# Side-chain swaps in a minibinder for a BolA-like protein

The target is a BolA-like protein from Guillardia theta, or possibly one domain of it. The site spans a helix, the loop leading into it and a neighbouring strand, and our 94-residue minibinder meets it with its first two helices. Structures and outcomes are all computed, with each swap judged from a predicted complex and nothing measured.

Target: MEKKQITPGLIENKLTQALDATLVKAEDLSDGCGMKFSILIVSPRFDGMPLVERHRAVHAALEKETPDIHALTLKCLTPQQHQAATAS

Starting binder: SNEDKKDIFLIITIIRDFLDELLDTDKKEIEKDIEEVIKFIERILKTNKDPKKFKALLEFFKSMLKDVKNNEDVQVIAKKYREKFKKLKIIINN

Predicted structure:
């Protein structure tokens, strides 16, 4: 199979579906040294989930993509956490 | 191994999250999150036959936990561990 290009849209669609996310924003930060993404994920599924489990869920959803990603930054919030962060 | 590379990538991603969120996260929650990562790495180390990189990752988190528990200024911790992370990445990539 050919390599599929990893785009913010692909990431947003996959994470929205896999995590029942209410918001996913992926930003492409690639700079010629490899593929880099910063991703905000807001999902009610993270409620009650410790940090490592949130990260594992995201990495599982992107299992086919992560081998081609050089650097990844994640922010995994519940809707309540996201609402609190944007109210300030 | 490929499994080790996946685990290392996951832990590195968690470090970036910690360093970005230190100033905005409650101290007790930071401690709990660090302890969870330490337990995760310790579980890997029980069976891992090439432990050098995982020991370096473990030391990073254990050192950070100690500083957080000692009530050190979060801004000082953030600066210190951003520098330590740069050195850690050199070890991990070799």
């Amino acid at each position: 199979m050919e390599k599929k290009q990893i785009t913010p849209g692909l990431i947003e669609n996959k994470l929205t579906q896999a995590l029942d996310a209410t918001l996913v924003k992926a930003e492409d930060l690639s700079d010629g040294c490899g593929m880099k993404f910063s991703i905000l994920i807001v999902s009610p599924r993270f409620d009650g989930m410790p940090l490592v489990e949130r990260h594992r869920a995201v990495h599982a959803a992107l299992e086919k993509e992560t081998p081609d990603i050089h650097a990844l930054t994640l922010k995994c919030l519940t809707p309540q956490q996201h609402q609190a962060a944007t109210a300030s | 191994s490929n499994e080790d590379k996946k685990d290392i990538f996951l832990i590195i991603t968690i470090i970036r999250d910690f360093l970005d969120e230190l100033l905005d996260t409650d101290k007790k929650e930071i401690e709990k999150d660090i302890e969870e990562v330490i337990k995760f790495i310790e579980r890997i180390l029980k069976t891992n036959k090439d432990p050098k990189k995982f020991k370096a990752l473990l030391e990073f988190f254990k050192s950070m936990l100690k500083d957080v528990k000692n009530n050190e200024d979060v801004q000082v911790i953030a600066k210190k561990y951003r520098e330590k992370f740069k050195k850690l990445k050199i070890i991990i990539n070799n």

Binder helix 1 lies between the target's helix, around His55 and His59, and its strand, from Leu72 to Lys75. Binder helix 2 covers the target's Pro50, Leu51 and Val52. Each trial alters the parent sequence, meaning the best design so far.

## Trial 1: T13Y/E36Q

Binder Thr13 rests against target Leu72 and Leu74, while binder Glu36 touches target Pro50 and Val52 and hydrogen-bonds to the Val52 backbone. For the T13Y/E36Q variant, binding probably deteriorates sharply. Gln36 bonds to the target's Leu51 backbone instead. Tyr13 trades target Leu74 for His59, and binder Phe9 loses most of its packing, suggesting that the new ring crowds its neighbour.

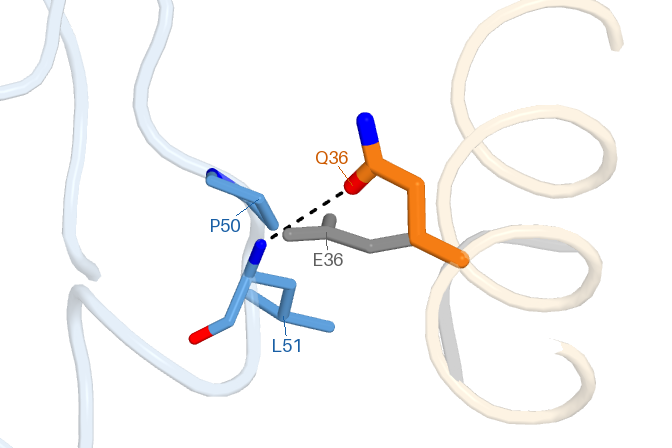
E36Q beside target Pro50 and Leu51, with the old binder laid onto the new pose, the old side chain gray, the new one orange and the target blue. Each close-up shows one of several predicted models, with close polar atoms joined by dashes; a bond that most other predictions lack is treated as absent in the text.

## Trial 2: D20E/V37L

Binder Asp20 only grazes target Thr73, and binder Val37 touches target Val52. The D20E/V37L change is predicted to be neutral for binding. Glu20 finds no lasting partner, and Leu37 keeps the hydrophobic contact. Binder Glu36 loses its backbone hydrogen bond, which therefore looks dispensable.

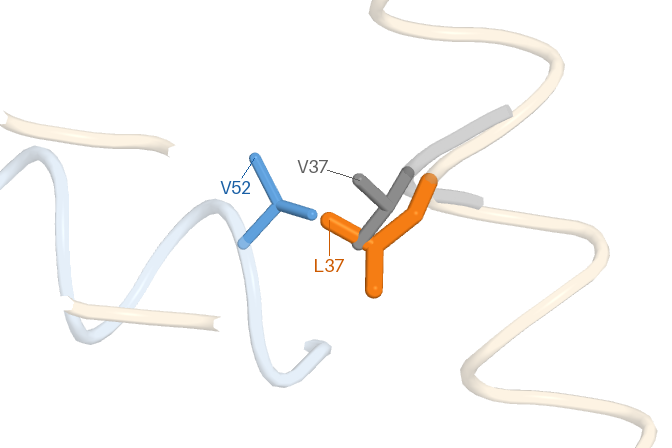
V37L beside target Val52.

## Trial 3: I14S/E36Y

Binder Ile14 sits against target Val52 and His55, and Glu36 against target Pro50 and Val52. With I14S/E36Y, predicted binding comes out far weaker than for the parent sequence. Tyr36 adds a hydrogen bond to target Glu53, but Ser14 loses Val52, and several helix 1 contacts with the target strand disappear. Removing hydrophobic bulk at 14 may be the cost, though the swaps cannot be separated.

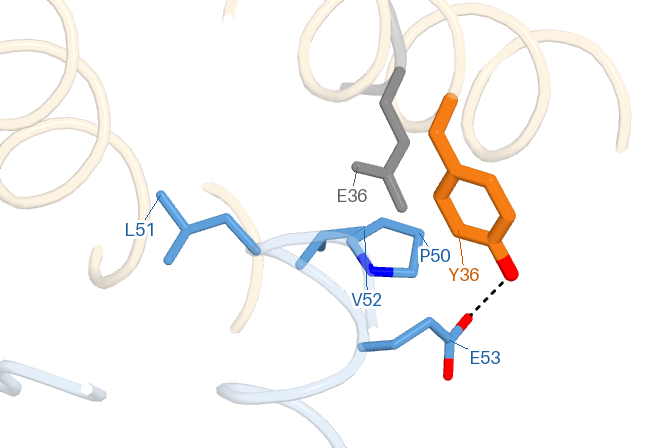
E36Y with target Pro50, Leu51, Val52 and Glu53.

## Trial 4: L10E/E36I

Binder Leu10 lies across target His55, Arg56 and His59, and Glu36 bonds to the target's Val52 backbone. For this variant, binding probably falls steeply. Glu10 forms a salt bridge with Arg56 but leaves His55, and Ile36 cannot make the side-chain hydrogen bond. An exposed ion pair may be poor compensation for leucine's nonpolar cover.

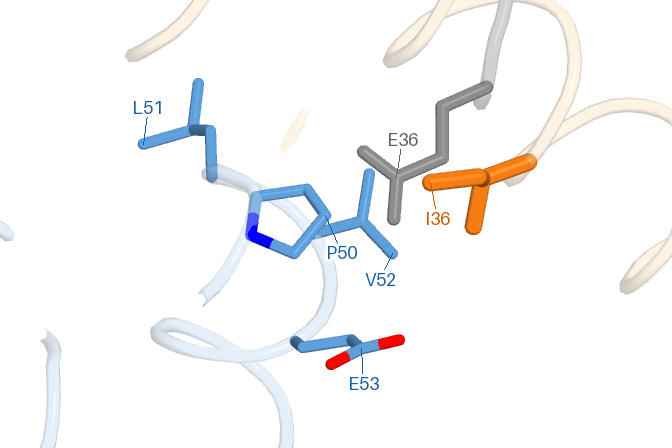
E36I with target Pro50, Leu51, Val52 and Glu53.

## Trial 5: L10Y/I14L

Binder Leu10 and Ile14 flank target His55, with Ile14 also touching target Val52. The L10Y/I14L change is predicted to hurt binding badly. Both positions keep their partners, Tyr10 adds a hydrogen bond to the Val52 backbone, and Leu14 reaches target Leu51. Although binder Glu36 loses its own bond to Val52, the contacts do not explain so large a drop.

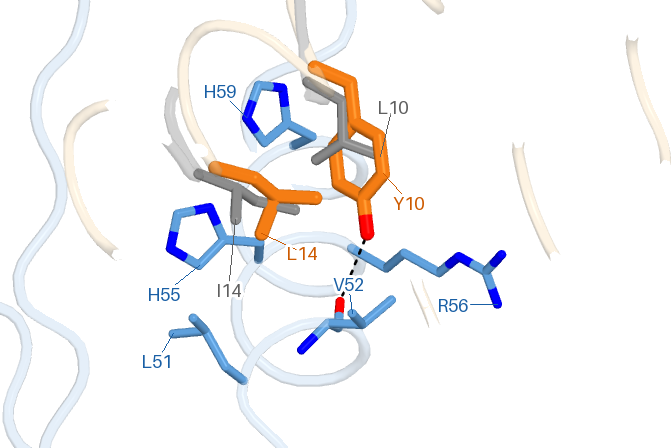
L10Y/I14L with target Leu51, Val52, His55, Arg56 and His59.

## Trial 6: T13L/E36T

Binder Thr13 spans target Leu72 and Leu74, and Glu36 meets target Pro50 and Val52. With T13L/E36T, modelled binding comes out much weaker than for the parent sequence. Thr36 keeps the packing without the hydrogen bond. Leu13, like tyrosine before it, loses Leu74, so a larger side chain may fit poorly against the strand.

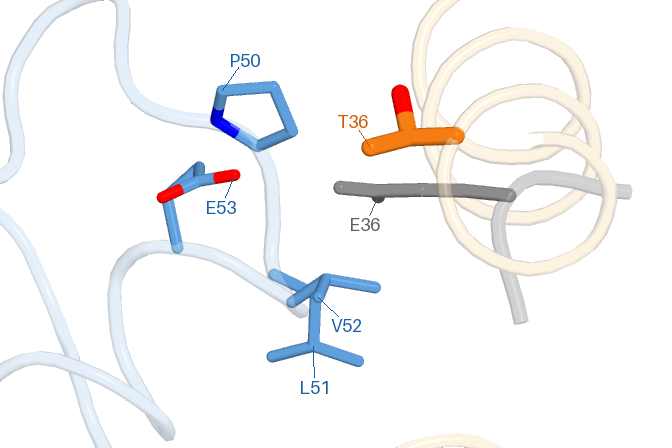
E36T with target Pro50, Leu51, Val52 and Glu53.

## Trial 7: L10H/R16K

Binder Leu10 covers target His55, Arg56 and His59, while binder Arg16 touches target Ala71 and bonds to the Leu72 backbone. For the L10H/R16K variant, binding probably deteriorates. Lys16 keeps that bond but loses Ala71. His10 hydrogen-bonds to His59 and abandons its other partners, again suggesting that a polar contact cannot replace leucine's fit.

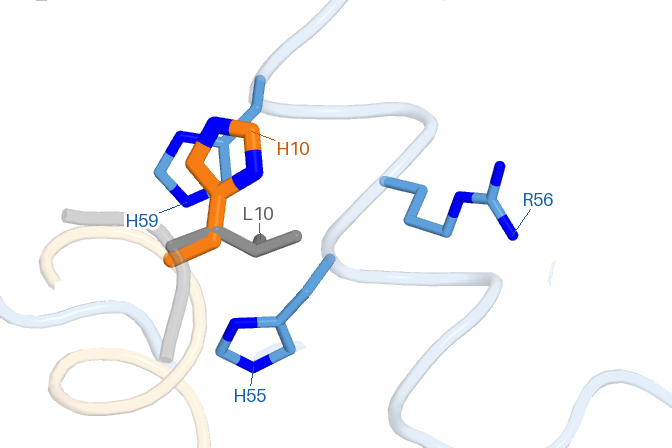
L10H with target His55, Arg56 and His59.

## Trial 8: K32W/I41T

Neither Lys32 nor Ile41, both in binder helix 2, has a stable contact with the target. The K32W/I41T change is predicted to help binding, and it becomes the parent sequence. Trp32 lies against target Met49 and Pro50, while Thr41 stays clear. Binder Asp33 gains a bond to the target's Leu51 backbone, and Glu36 lets go of target Val52. An indole covering the nonpolar loop is a plausible reason, although neither swap is tested alone.

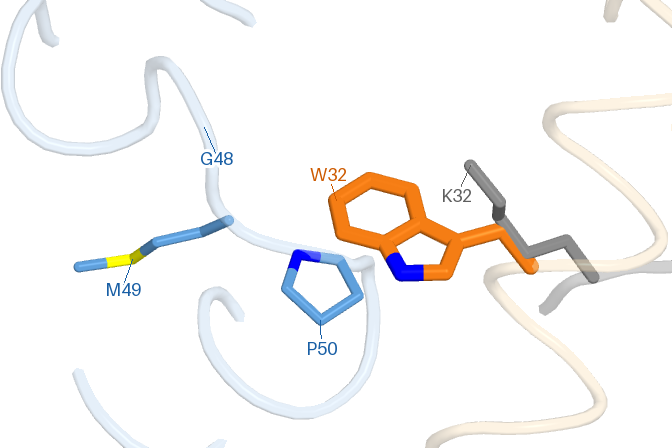
K32W with target Gly48, Met49 and Pro50.

## Trial 9: T13F/I14T

Binder Thr13 contacts target Leu72 and Leu74, and Ile14 contacts target Val52 and His55. With T13F/I14T, predicted binding comes out far below that of the parent sequence. Thr14 keeps its partners and adds target Leu51, but Phe13 leaves both leucines for target Ala71. Bulk at 13 again looks ill suited, though the more polar residue at 14 may contribute.

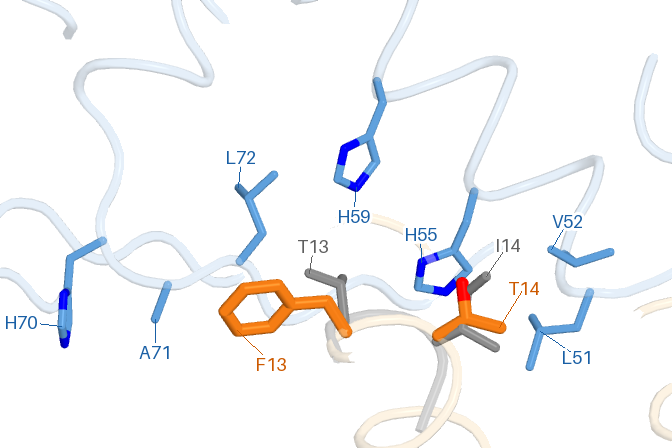
T13F/I14T with target Leu51, Val52, His55, His59 and His70 to Leu72.

## Trial 10: E36W/V37N

Binder Glu36 now touches only target Pro50, and Val37 touches target Val52. For the E36W/V37N variant, binding probably deteriorates severely. The complex cannot be modelled reliably, so there are no new contacts to interpret. Tryptophan might crowd the loop, or asparagine might weaken the helix.

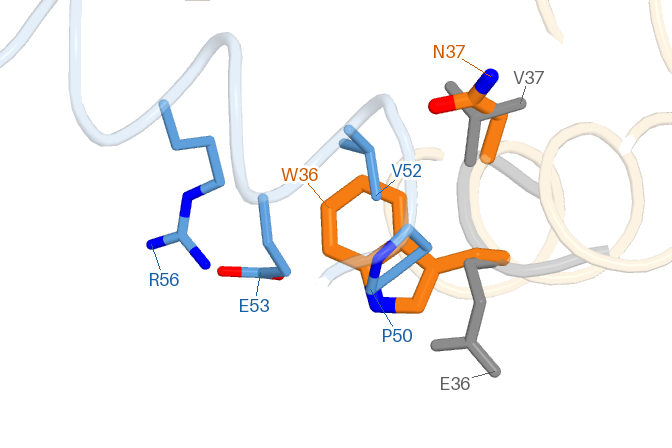
E36W/V37N laid onto the earlier design's pose, near target Pro50, Val52, Glu53 and Arg56.

## Trial 11: F9W

Binder Phe9 nestles among target His59, Thr66, Ile69 and Leu72. The F9W change is predicted to hurt binding. Trp9 keeps these partners and adds target Ala71, but binder Thr13 loses target Leu74 while gaining a bond to His59. The larger ring may nudge helix 1 out of its best fit.

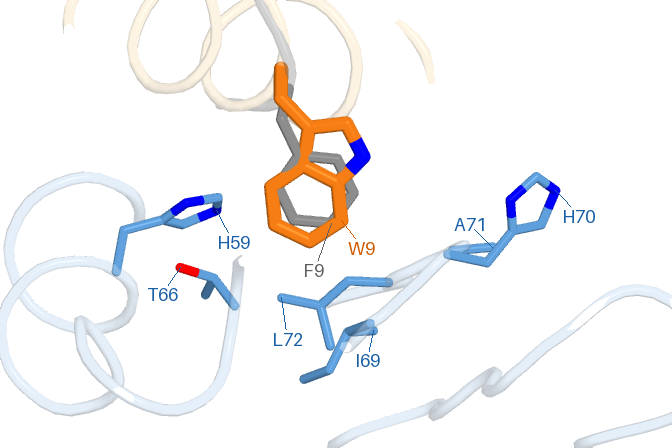
F9W with target His59, Thr66 and Ile69 to Leu72.

## Trial 12: K6R

Binder Lys6 forms a salt bridge with target Glu63. With K6R, modelled binding comes out about equal to that of the parent sequence. Arg6 holds no persistent contact, so this peripheral ion pair probably contributes little.

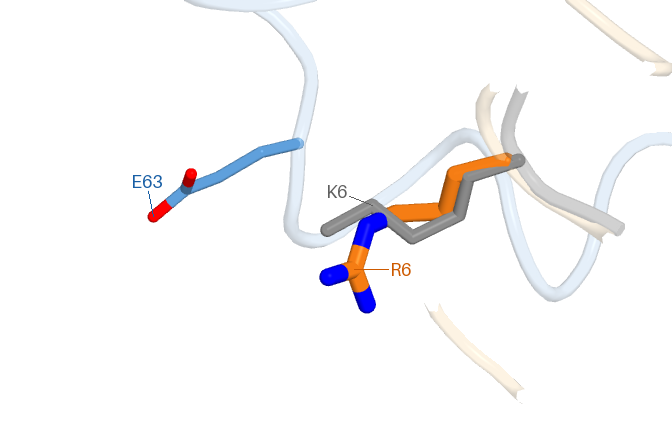
K6R near target Glu63.

## Trial 13: D17Q

Binder Asp17 touches target Leu51 and hydrogen-bonds to target His55. For the D17Q variant, binding probably improves, and the swap joins the parent sequence. Gln17 keeps that bond, adds one to the target's Cys76 backbone and lies against target Lys75. Binder Thr13 now bonds to target His55 and His59. The extra methylene probably makes it easier to bridge the target's helix and strand.

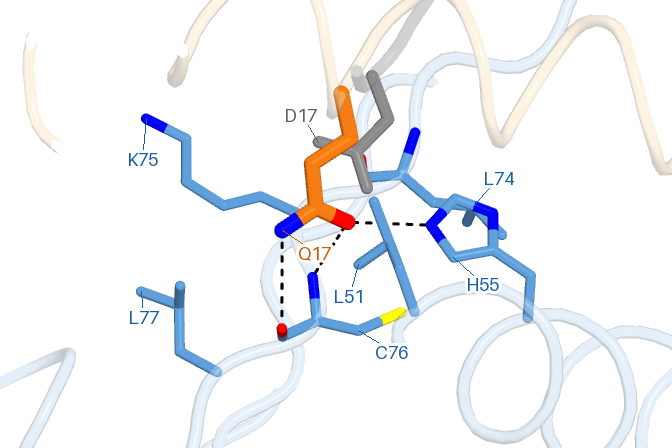
D17Q with target Leu51, His55 and Leu74 to Leu77.

## Trial 14: L10M/V37I

Binder Leu10 still covers target His55, Arg56 and His59, and Val37 meets target Val52. The L10M/V37I change is expected to be neutral for binding, so the parent sequence stands. Both new residues keep the same partners. Flexible, nonpolar methionine can apparently fill leucine's place.

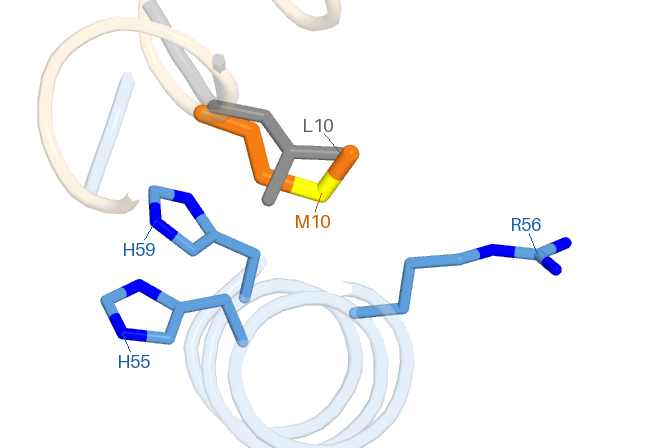
L10M with target His55, Arg56 and His59.

## Trial 15: Q17E

Binder Gln17 links target His55 to the Cys76 backbone. With Q17E, predicted binding comes out level with that of the parent sequence, which keeps glutamine. Glu17 preserves both bonds and also touches target Leu74. The advantage over aspartate therefore seems to come from length, with charge mattering little.

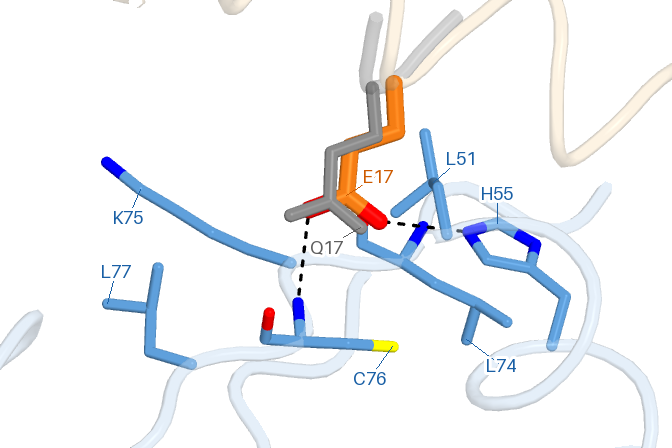
Q17E with target Leu51, His55 and Leu74 to Leu77.

## Trial 16: V37S

Binder Val37 leans on target Val52. For the V37S variant, binding probably persists unchanged, and valine stays. Ser37 only brushes Val52, so this packing seems minor. That casts more suspicion on Trp36 in trial 10, without clearing Asn37.

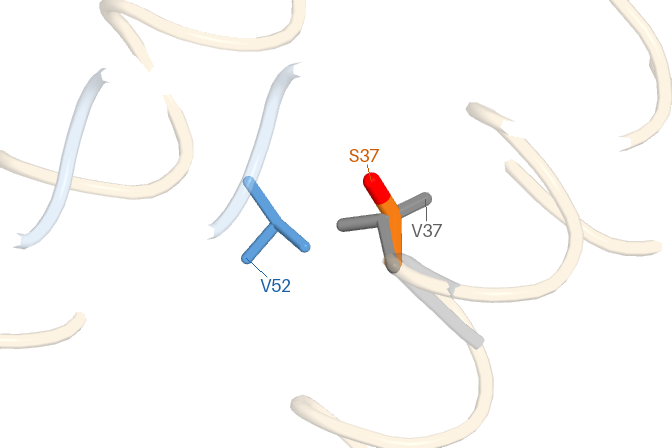
V37S beside target Val52.

## Trial 17: W32M

In the parent sequence, Trp32 covers target Gly48, Met49 and Pro50. The W32M change is predicted to be neutral for binding, and tryptophan stays. Met32 retains only Pro50, which suggests that nonpolar contact with the proline is enough.

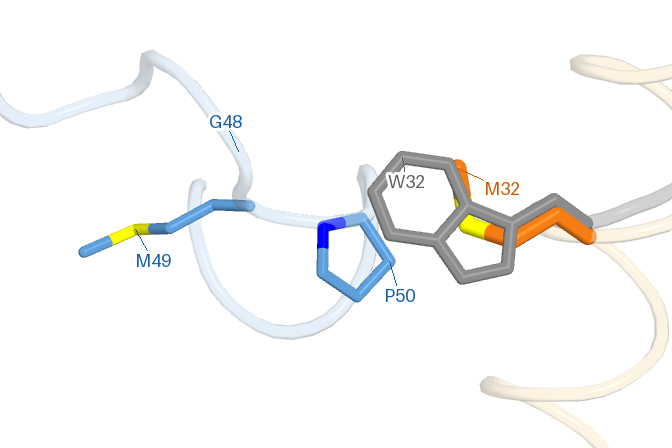
W32M with target Gly48, Met49 and Pro50.

## Trial 18: F9Y/E36D

Binder Phe9 sits among target His59, Thr66, Ile69 and Leu72, and Glu36 touches target Pro50. With F9Y/E36D, modelled binding comes out weaker than for the parent sequence. Tyr9 exchanges packing against Ile69 for a bond to its backbone. Asp36 keeps Pro50, but binder Trp32 loses target Met49. As with tryptophan, enlarging the ring at 9 may spoil the fit, though Asp36 could share the blame.

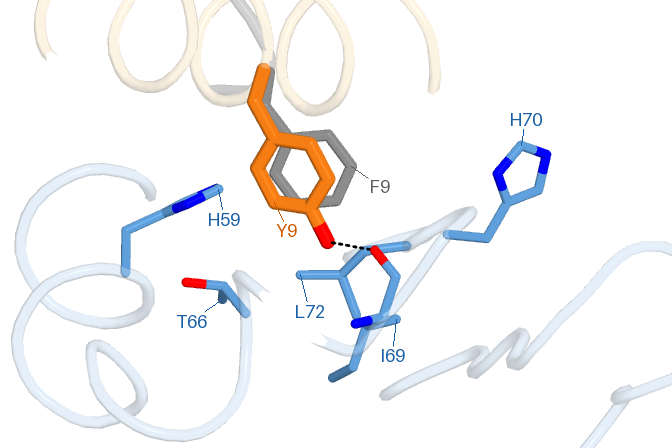
F9Y with target His59, Thr66, Ile69, His70 and Leu72.

## The final design and what this target wants

The best design comes from trial 13 and carries D17Q/K32W/I41T. Its interface is modelled with confidence, and its predicted binding is far better than that of the starting binder.

Final binder: SNEDKKDIFLIITIIRQFLDELLDTDKKEIEWDIEEVIKFTERILKTNKDPKKFKALLEFFKSMLKDVKNNEDVQVIAKKYREKFKKLKIIINN

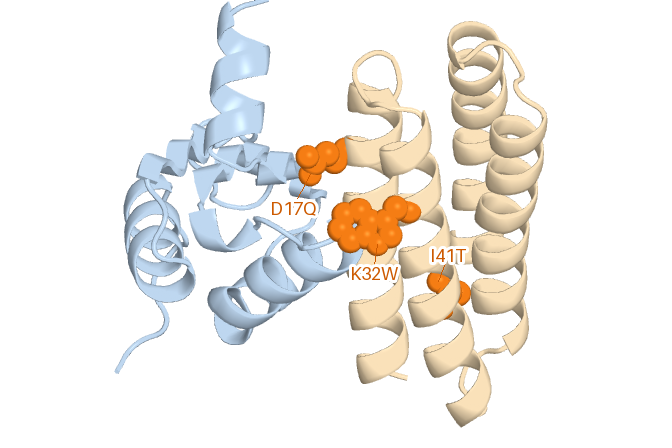
The final complex, with the target pale blue, the binder pale orange and the side chains that differ from the start as orange spheres.

The predictions favor a close fit along binder helix 1. They prefer phenylalanine at 9, beside target Ile69 and Leu72, and leucine or methionine at 10, across target His55, Arg56 and His59. Small, polar Thr13 both touches the target's strand leucines and bonds to its histidines, and Ile14 covers target Leu51 and Val52. Position 17 does best with glutamine or glutamate, long enough to link target His55 and the Cys76 backbone.

On binder helix 2, the predictions favor tryptophan or methionine at 32, over target Pro50. Position 37 tolerates leucine, isoleucine or serine, and the salt bridge from binder position 6 appears optional.

The swaps to avoid are larger rings at 9, polar or aromatic residues at 10, and bulk at 13. Ile14 and Glu36 are also safest kept. Every variant replacing either is predicted to bind less well, but positions 10, 13, 14 and 36 are only ever changed in pairs, so their individual roles remain inferences.